# A nanobody against a DUF4440 protein

How does a binder grip a surface that is both greasy and charged? The site on this DUF4440 domain-containing protein from Sphingomonadaceae sets aromatic and aliphatic side chains, mostly on strands, among arginines and glutamates. Covering the nonpolar groups releases water, but covering a charge is costly unless it finds a partner.

The target: MSEQDVREIVARLETVRMDALLRGDVATLDDITSDRYIHIESTGRRRSKAEFLDGLARAEFRFESFDIEENRIIARPEFAYAVGSYRNRIRTREGLNPVKHARHVRIYEKENGVWRNVFHQATESTT

The starting nanobody: DVQLVESGGGSVQAGGSLRLSCAASGRTFTRIIMAWFRQAPGKEREFVVAIILFLGSTSYADSVKGRFTISVDNAKDTVYLQMNSLKPEDTAVYYCAALVLTEDGLLFYDYWGLGTQVTVSS

Structure prediction before any mutation:
């Protein structure tokens, strides 16, 4: 599988992930997310796959908007990563949060021939 | 600043082994991905291996798979490249690079070492 083929797969997964987050589509997120997943929010909070999906399923938070500004995808033979920035707004029980601007890295690995998201980390931008 | 310093290069005969080190120092940072690249004379820099530090997952270029092994010593903030069954085609300057998280944000492969020469003679 070429590096270009991997970049195209990961670009599609990035779009699928963003759309699933906006819809609260837990089933799709479960399918594209590895059981080894580590999620680190821009606030520093760490979640496992189960914790992240449960939060969405129970409507603890919901994405009102999600806009990827930059997303550079680097392919390696066994894993790939997307590095960039985004802006989003999240709704919680407390109401609609201000727009967050953050930089991110997401990592994808090939597991038994299938590419899945294994890592997400973001840091909220101050500038 | 984050600084990366490679060491362990040298000359060996074909079939020999070398172990490269990449030590990280500087201000507080979290390494996310560490990688080795190499550049032979007259060629572009090429990818050799990367490791995802949180997961331990590795990815090797086909040309080195089975011969090279990356490992990590978190206590020393050092990444190693064990190179076995060396070939003349492995002759290059070897560089380490990092994707790091600093207090200023995520920096993609902005931190590179000066490189260490590896020479493999027939």
């Amino acid at each position: 599988m070429s590096e270009q083929d991997v970049r195209e797969i990961v670009a599609r997964l990035e779009t699928v992930r963003m759309d699933a987050l906006l819809r609260g589509d837990v089933a799709t997120l479960d399918d594209i997310t590895s059981d080894r997943y580590i999620h680190i929010e821009s606030t520093g909070r760490r979640r496992s796959k189960a914790e992240f999906l449960d939060g969405l399923a129970r409507a603890e938070f919901r994405f009102e908007s999600f806009d990827i500004e930059e997303n550079r995808i680097i392919a390696r033979p066994e894993f790939a990563y997307a590095v960039g920035s985004y802006r989003n707004r999240i709704r919680t029980r407390e109401g609609l949060n201000p727009v967050k601007h953050a930089r991110h890295v997401r990592i994808y690995e090939k597991e038994n021939g299938v590419w899945r998201n294994v890592f997400h980390q973001a840091t909220e931008s101050t500038t | 600043d984050v600084q990366l310093v490679e060491s362990g290069g040298g000359s060996v005969q074909a079939g020999g082994s070398l172990r490269l080190s990449c030590a990280a120092s500087g201000r507080t940072f979290t390494r996310i991905i560490m990688a080795w690249f190499r550049q032979a004379p007259g060629k572009e820099r090429e990818f050799v291996v990367a490791i995802i530090l949180f997961l331990g997952s590795t990815s090797y270029a086909d040309s080195v798979k089975g011969r090279f092994t990356i490992s990590v010593d978190n206590a020393k903030d050092t990444v190693y490249l064990q190179m076995n069954s060396l070939k003349p085609e492995d002759t290059a300057v070897y560089y380490c690079a990092a994707l790091v998280l600093t207090e200023d944000g995520l920096l993609f492969y902005d931190y590179w070492g000066l490189g260490t020469q590896v020479t493999v003679s027939s």

Every structure and outcome here is computed, so the effects on binding are informed guesses, not measurements. Numbering runs sequentially along each chain, without an antibody scheme. Each candidate is made from the reference, the best design up to that point, and compared with it.

## CDR2 and the target's F79 and E109

The first edit is I to Y at position 52, where the binder's isoleucine rests on the target's F79 and I107. Does predicted binding rise?

Result: No, it falls steeply. The model cannot place this candidate reliably, so its contacts are unknown. A tyrosine ring may be too bulky for the space.

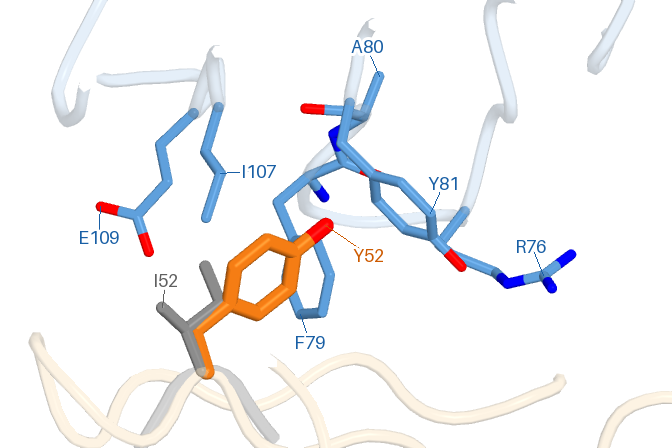
I to Y at position 52, laid onto the earlier pose near the target's F79, Y81 and I107, with the old side chain gray, the new one orange and target residues blue. Here and below, any dashes link polar atoms that lie close in one sampled model; a bond that most other predictions lack is treated as absent in the text.

Next door, the binder's I51 only grazes the target's F79. With I to G at position 51, would modelled binding suffer?

Result: Yes, severely, and no dependable pose emerges. So faint a contact hardly explains the loss. The isoleucine probably supports the nanobody's own fold beneath CDR2.

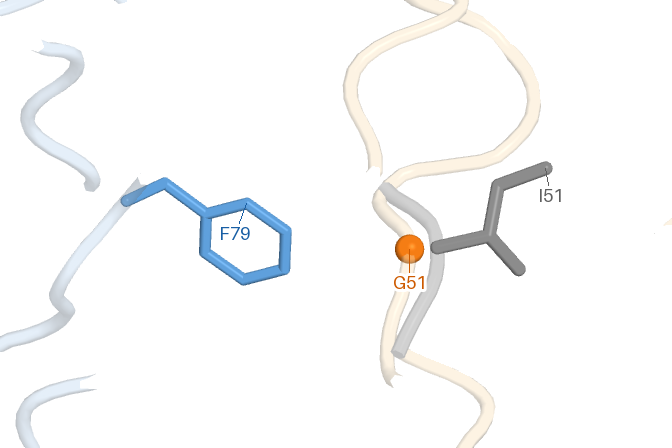
I to G at position 51, laid onto the earlier pose beside the target's F79.

The binder's S57 hydrogen-bonds to the target's E109. What would you expect S to E at position 57 to do to binding, if anything?

Result: Probably weaken it. The pose becomes uncertain, perhaps because a hydrogen-bond donor gives way to a carboxylate that repels E109.

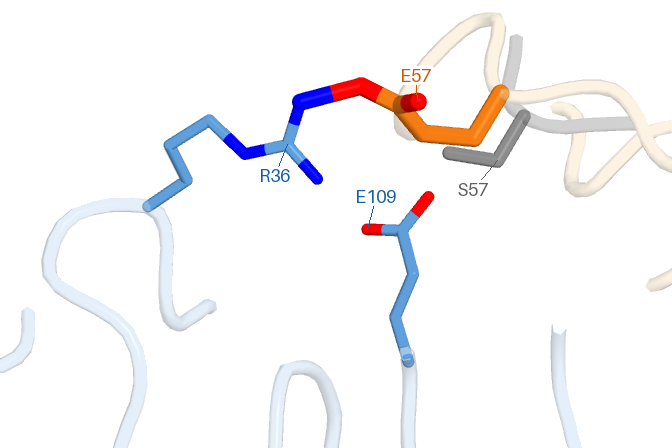
S to E at position 57, with the target's R36 and E109.

Now take A to E at position 50, where the binder's alanine lies against the target's F79. Does this hurt or help predicted binding?

Result: It hurts, and again the model settles on no trustworthy arrangement. A methyl group suits an aromatic neighbour, whereas glutamate likely crowds it and buries a charge.

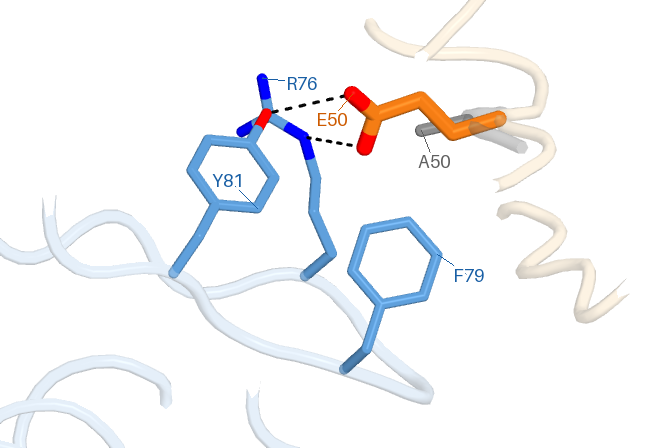
A to E at position 50, with the target's R76, F79 and Y81.

Return to the serine bonded to the target's E109, and try S to M at position 57. Would one expect this candidate to bind less well than the reference?

Result: No, comparable binding is predicted. Methionine gives up the hydrogen bond but leans on the target's F79 and E109, apparently an even trade. The starting design remains the reference.

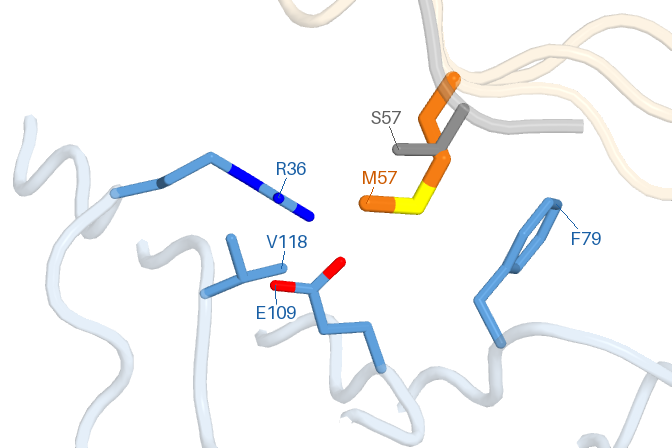
S to M at position 57, with the target's R36, F79, E109 and V118.

## CDR3 along the strands, and the flanks of CDR2

In CDR3, the binder's L106 lies across the target's R103, H104 and V105. Does predicted binding rise after L to R at position 106?

Result: Yes, greatly, and this candidate becomes the reference. The arginine itself only brushes R103, but its neighbours shift. The binder's L107 meets R103, its D110 forms a salt bridge with the target's R72, and its F108 leaves the target's R72 and Y81. The gain seems to come from the loop reseating once leucine is gone.

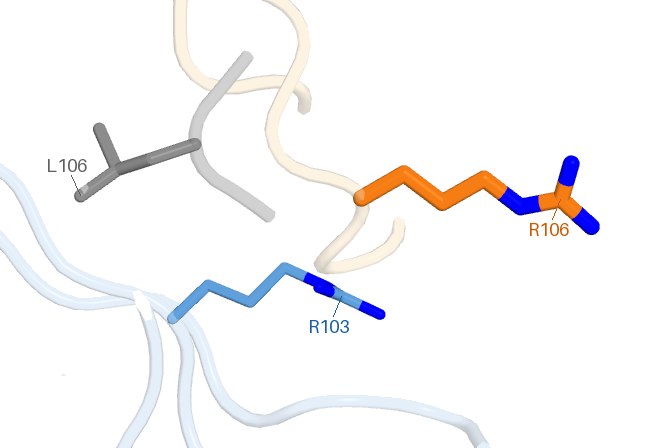
L to R at position 106 beside the target's R103, with the old binder laid onto the new pose.

The binder's S59 touches the target's E78 and F79 and hydrogen-bonds to the E78 backbone. With S to E at position 59, would modelled binding suffer?

Result: Yes, badly. Glutamate bonds to the backbone of both residues, but the binder's K65 loses its salt bridge to E78, and its L99 leaves the target's V83 and V105. Another negative charge beside E78 plausibly costs more than the hydrogen bonds repay.

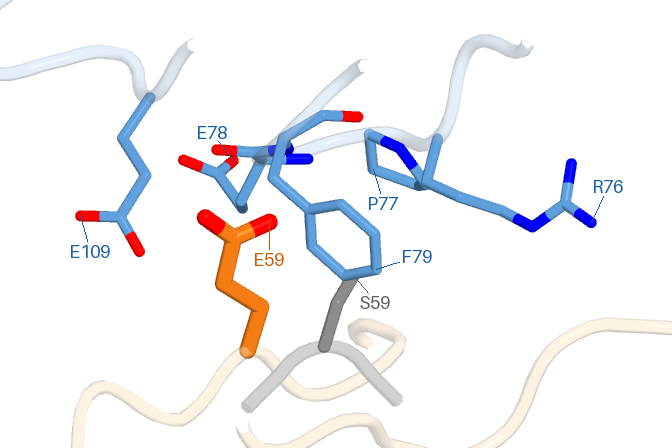
S to E at position 59, with the target's E78, F79 and E109.

Consider I to R at position 51, the binder isoleucine that skims the target's F79. What would you expect this to do to binding?

Result: Probably weaken it a great deal. Arginine makes the same marginal contact, while the binder's I32 loses the target's V105 and its F54 loses the target's I40. Together with the glycine candidate, this suggests that position 51 holds the surrounding loops in shape.

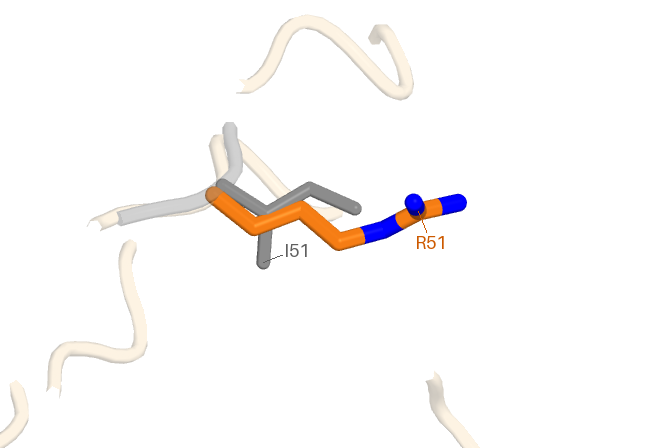
I to R at position 51, with no target residue close enough to be drawn.

The binder's G105 lightly touches the target's R103, T123, E124 and S125. Does G to E at position 105 hurt or help predicted binding?

Result: It helps, and the edit is carried forward. Glutamate has no lasting target contact, so the benefit is presumably indirect, perhaps through a more restrained loop. The binder's R106 gains a backbone hydrogen bond to the target's T123, while its F47 and L55 reach the target's F79 and R36, respectively. Some nonpolar contacts of the binder's I32 and I52 lapse.

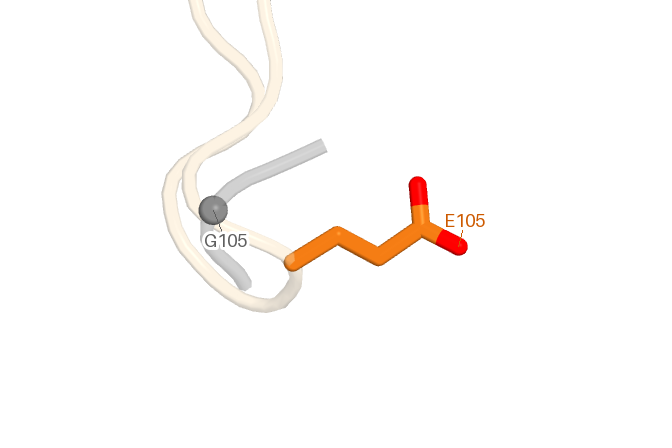
G to E at position 105, with the old binder laid onto the new pose and no target residue near enough to show.

## The rim, from the target's F119 and T123 to R36

The next candidate combines F to A at position 54 with S to H at position 59. In the reference, F54 covers the target's I40 and F119, and S59 now contacts only its F79. Would one anticipate a drop in predicted binding?

Result: No, better binding is predicted, and both edits enter the reference. Alanine still meets F119. Histidine spans the target's E78, F79 and E109 and hydrogen-bonds to E109. Relieved crowding and the added polar contact are both possible causes, and this candidate cannot separate them.

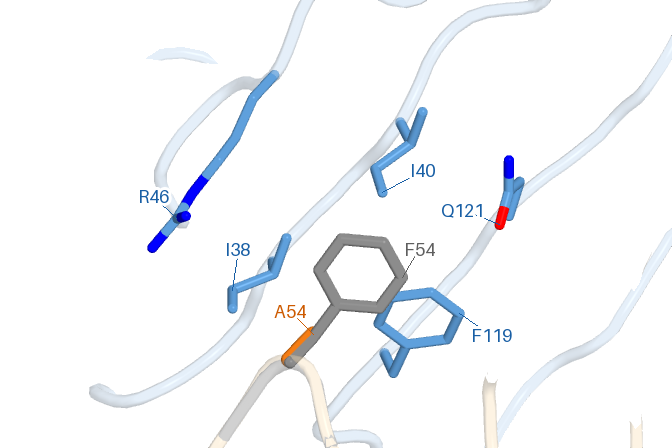
F to A at position 54, with the target's I38, I40 and F119.

The binder's L101 and R106 both lean on the target's T123, the latter also bonding through its backbone. Does predicted binding rise after L to K at position 101 together with R to Q at position 106?

Result: No, it stays about flat, and neither edit is kept. Both new residues still reach T123, and the backbone bond survives. These contacts seem to ask little of side-chain identity.

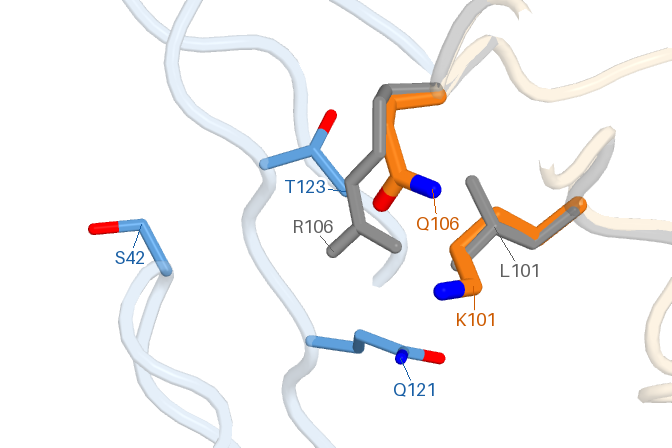
R to Q at position 106 and L to K at position 101, with the target's S42, Q121 and T123.

The binder's S57 still hydrogen-bonds to the target's E109. With S to R at position 57, would modelled binding suffer?

Result: Yes, it would. Arginine forms a salt bridge with E109 but also presses close to the target's positively charged R36, and CDR3's contacts with the target's T123 rearrange. With opposite charges nearby, either sign on the binder probably meets repulsion. That would explain why glutamate and arginine lose ground here while methionine does not.

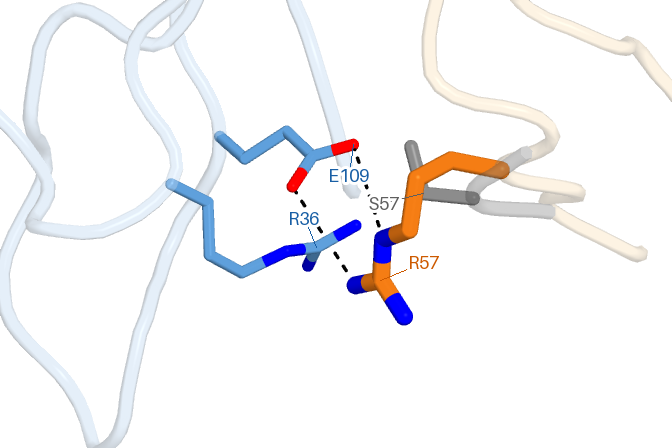
S to R at position 57, with the target's R36 and E109.

Now try R to N at position 106 alone, where arginine touches the target's T123 and bonds to it through the backbone. What would you expect this to do to binding?

Result: Probably nothing, so the reference stands. Asparagine preserves both interactions, which suggests that arginine's charge and length are dispensable.

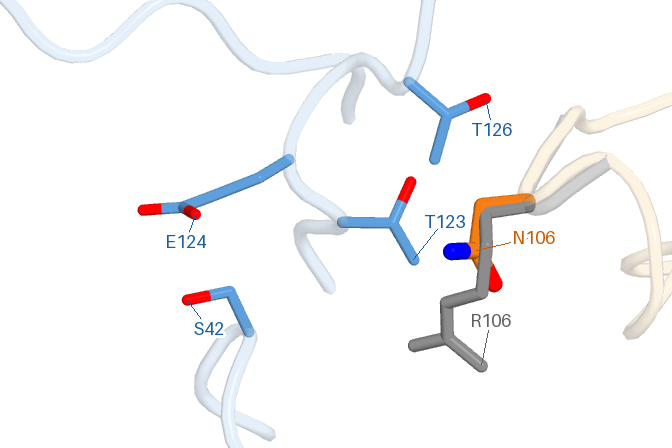
R to N at position 106, with the target's S42, T123, E124 and T126.

## The nonpolar patches and their borders

Here L to W at position 55 comes with H to K at position 59. The leucine nestles among the target's R36, I38 and V118, with a backbone hydrogen bond to R36. The histidine lies against the target's E78 and F79 and bonds to its E109. Does the pair hurt or help predicted binding?

Result: It hurts greatly, leaving the model unsure where the binder sits. Tryptophan may overfill the leucine's niche, or lysine may fit poorly despite the nearby acids. Neither edit can be blamed alone.

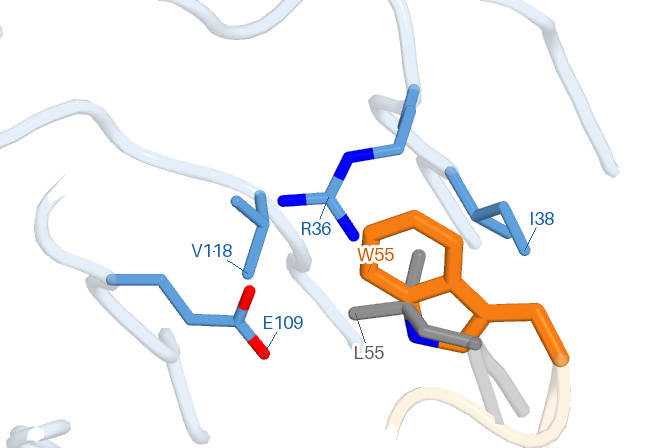
L to W at position 55, with the target's R36, I38, E109 and V118.

In CDR1, the binder's I33 contacts the target's F79, Y81 and I107. After I to L at position 33, would one expect the candidate to bind less well than the reference?

Result: Yes, predicted binding is weaker. Leucine keeps both aromatic neighbours but loses I107. The two side chains are isomers, so the position of the branch probably decides the fit.

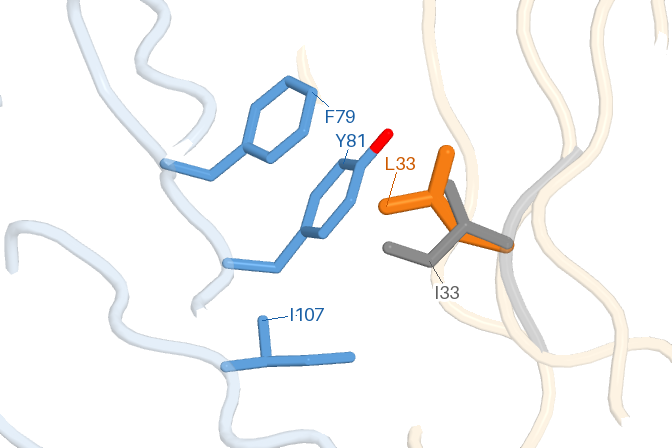
I to L at position 33, with the target's F79, Y81 and I107.

Take H to S at position 59 with R to G at position 106. The histidine contacts the target's E78, F79 and E109, and the arginine sits on its T123. Does predicted binding rise?

Result: No, it holds roughly level, and the reference is unchanged. Serine retains only F79, while glycine still makes the backbone bond to T123. The binder's F47 and D110 gain contact with the target's P77 and Y81, respectively. Neither replaced side chain looks essential, although the edits could offset each other.

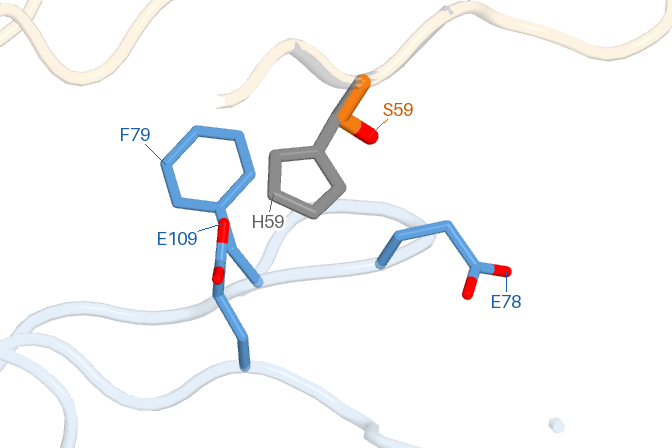
H to S at position 59, with the target's E78, F79 and E109.

Consider L to F at position 101 with F to L at position 108. The binder's L101 touches the target's T123, and its F108 spreads over the target's R103, H104, V105 and Q121. Would modelled binding suffer?

Result: Yes, so both edits are dropped. F101 still meets T123, but L108 merely grazes the target's V83. The hydrogen bonds from the binder's R106 backbone to T123 and from its D110 to the target's Y81 also vanish. Losing the broad ring at 108 is a plausible cause, though that edit is never tested alone.

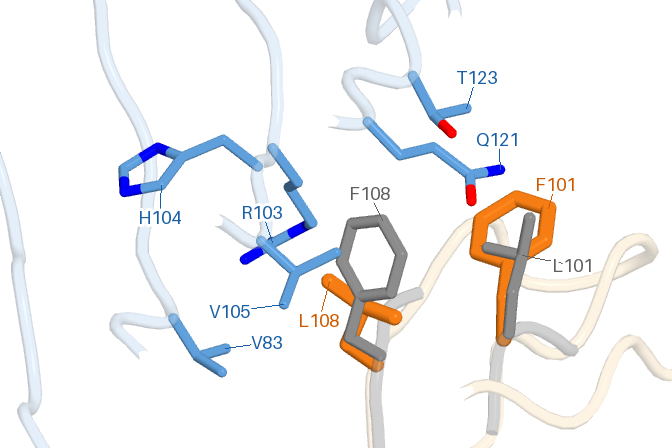
F to L at position 108 and L to F at position 101, with the target's V83, R103, H104, V105, Q121 and T123.

## The whole interface

The best design carries L to R at position 106, G to E at position 105, F to A at position 54 and S to H at position 59. It is predicted to bind far better than the start, with a confidently modelled interface.

Its sequence: DVQLVESGGGSVQAGGSLRLSCAASGRTFTRIIMAWFRQAPGKEREFVVAIILALGSTHYADSVKGRFTISVDNAKDTVYLQMNSLKPEDTAVYYCAALVLTEDERLFYDYWGLGTQVTVSS

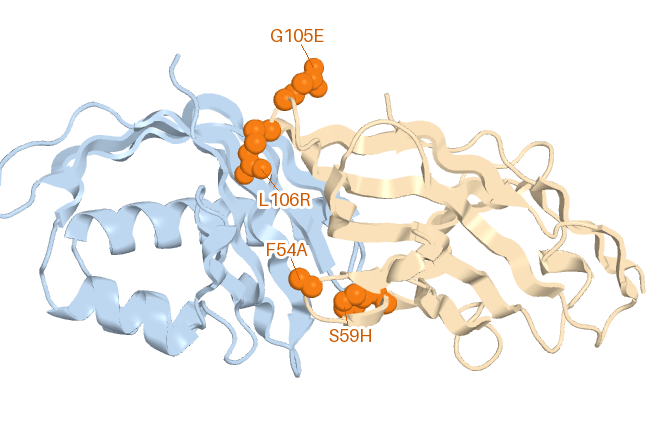
The final complex, with the target pale blue, the binder pale orange and the side chains that differ from the start as orange spheres.

What does this target want? Over its F79, Y81 and I107, the predictions favor closely fitted nonpolar side chains on the binder: isoleucine at 33 and 52 and alanine at 50, with isoleucine at 51 as likely support. On evidence from paired edits only, they also favor leucine at 55 against the target's I38 and V118, and phenylalanine at 108 over its R103 to V105. Alanine suffices at binder position 54.

At the polar border, the predictions favor an uncharged residue at binder position 57 and accept serine or histidine at 59. In CDR3 they prefer glutamate to glycine at 105, with D110 paired to the target's R72 and the backbone of 106 bonded to its T123. Position 106 does better with arginine than leucine, and in the reseated loop it tolerates glutamine, asparagine or glycine.

The predictions argue against a bulky ring at binder position 52, glycine or arginine at 51, glutamate at 50 or 59, and either charge at 57, where even a salt bridge comes with a like-charged neighbour.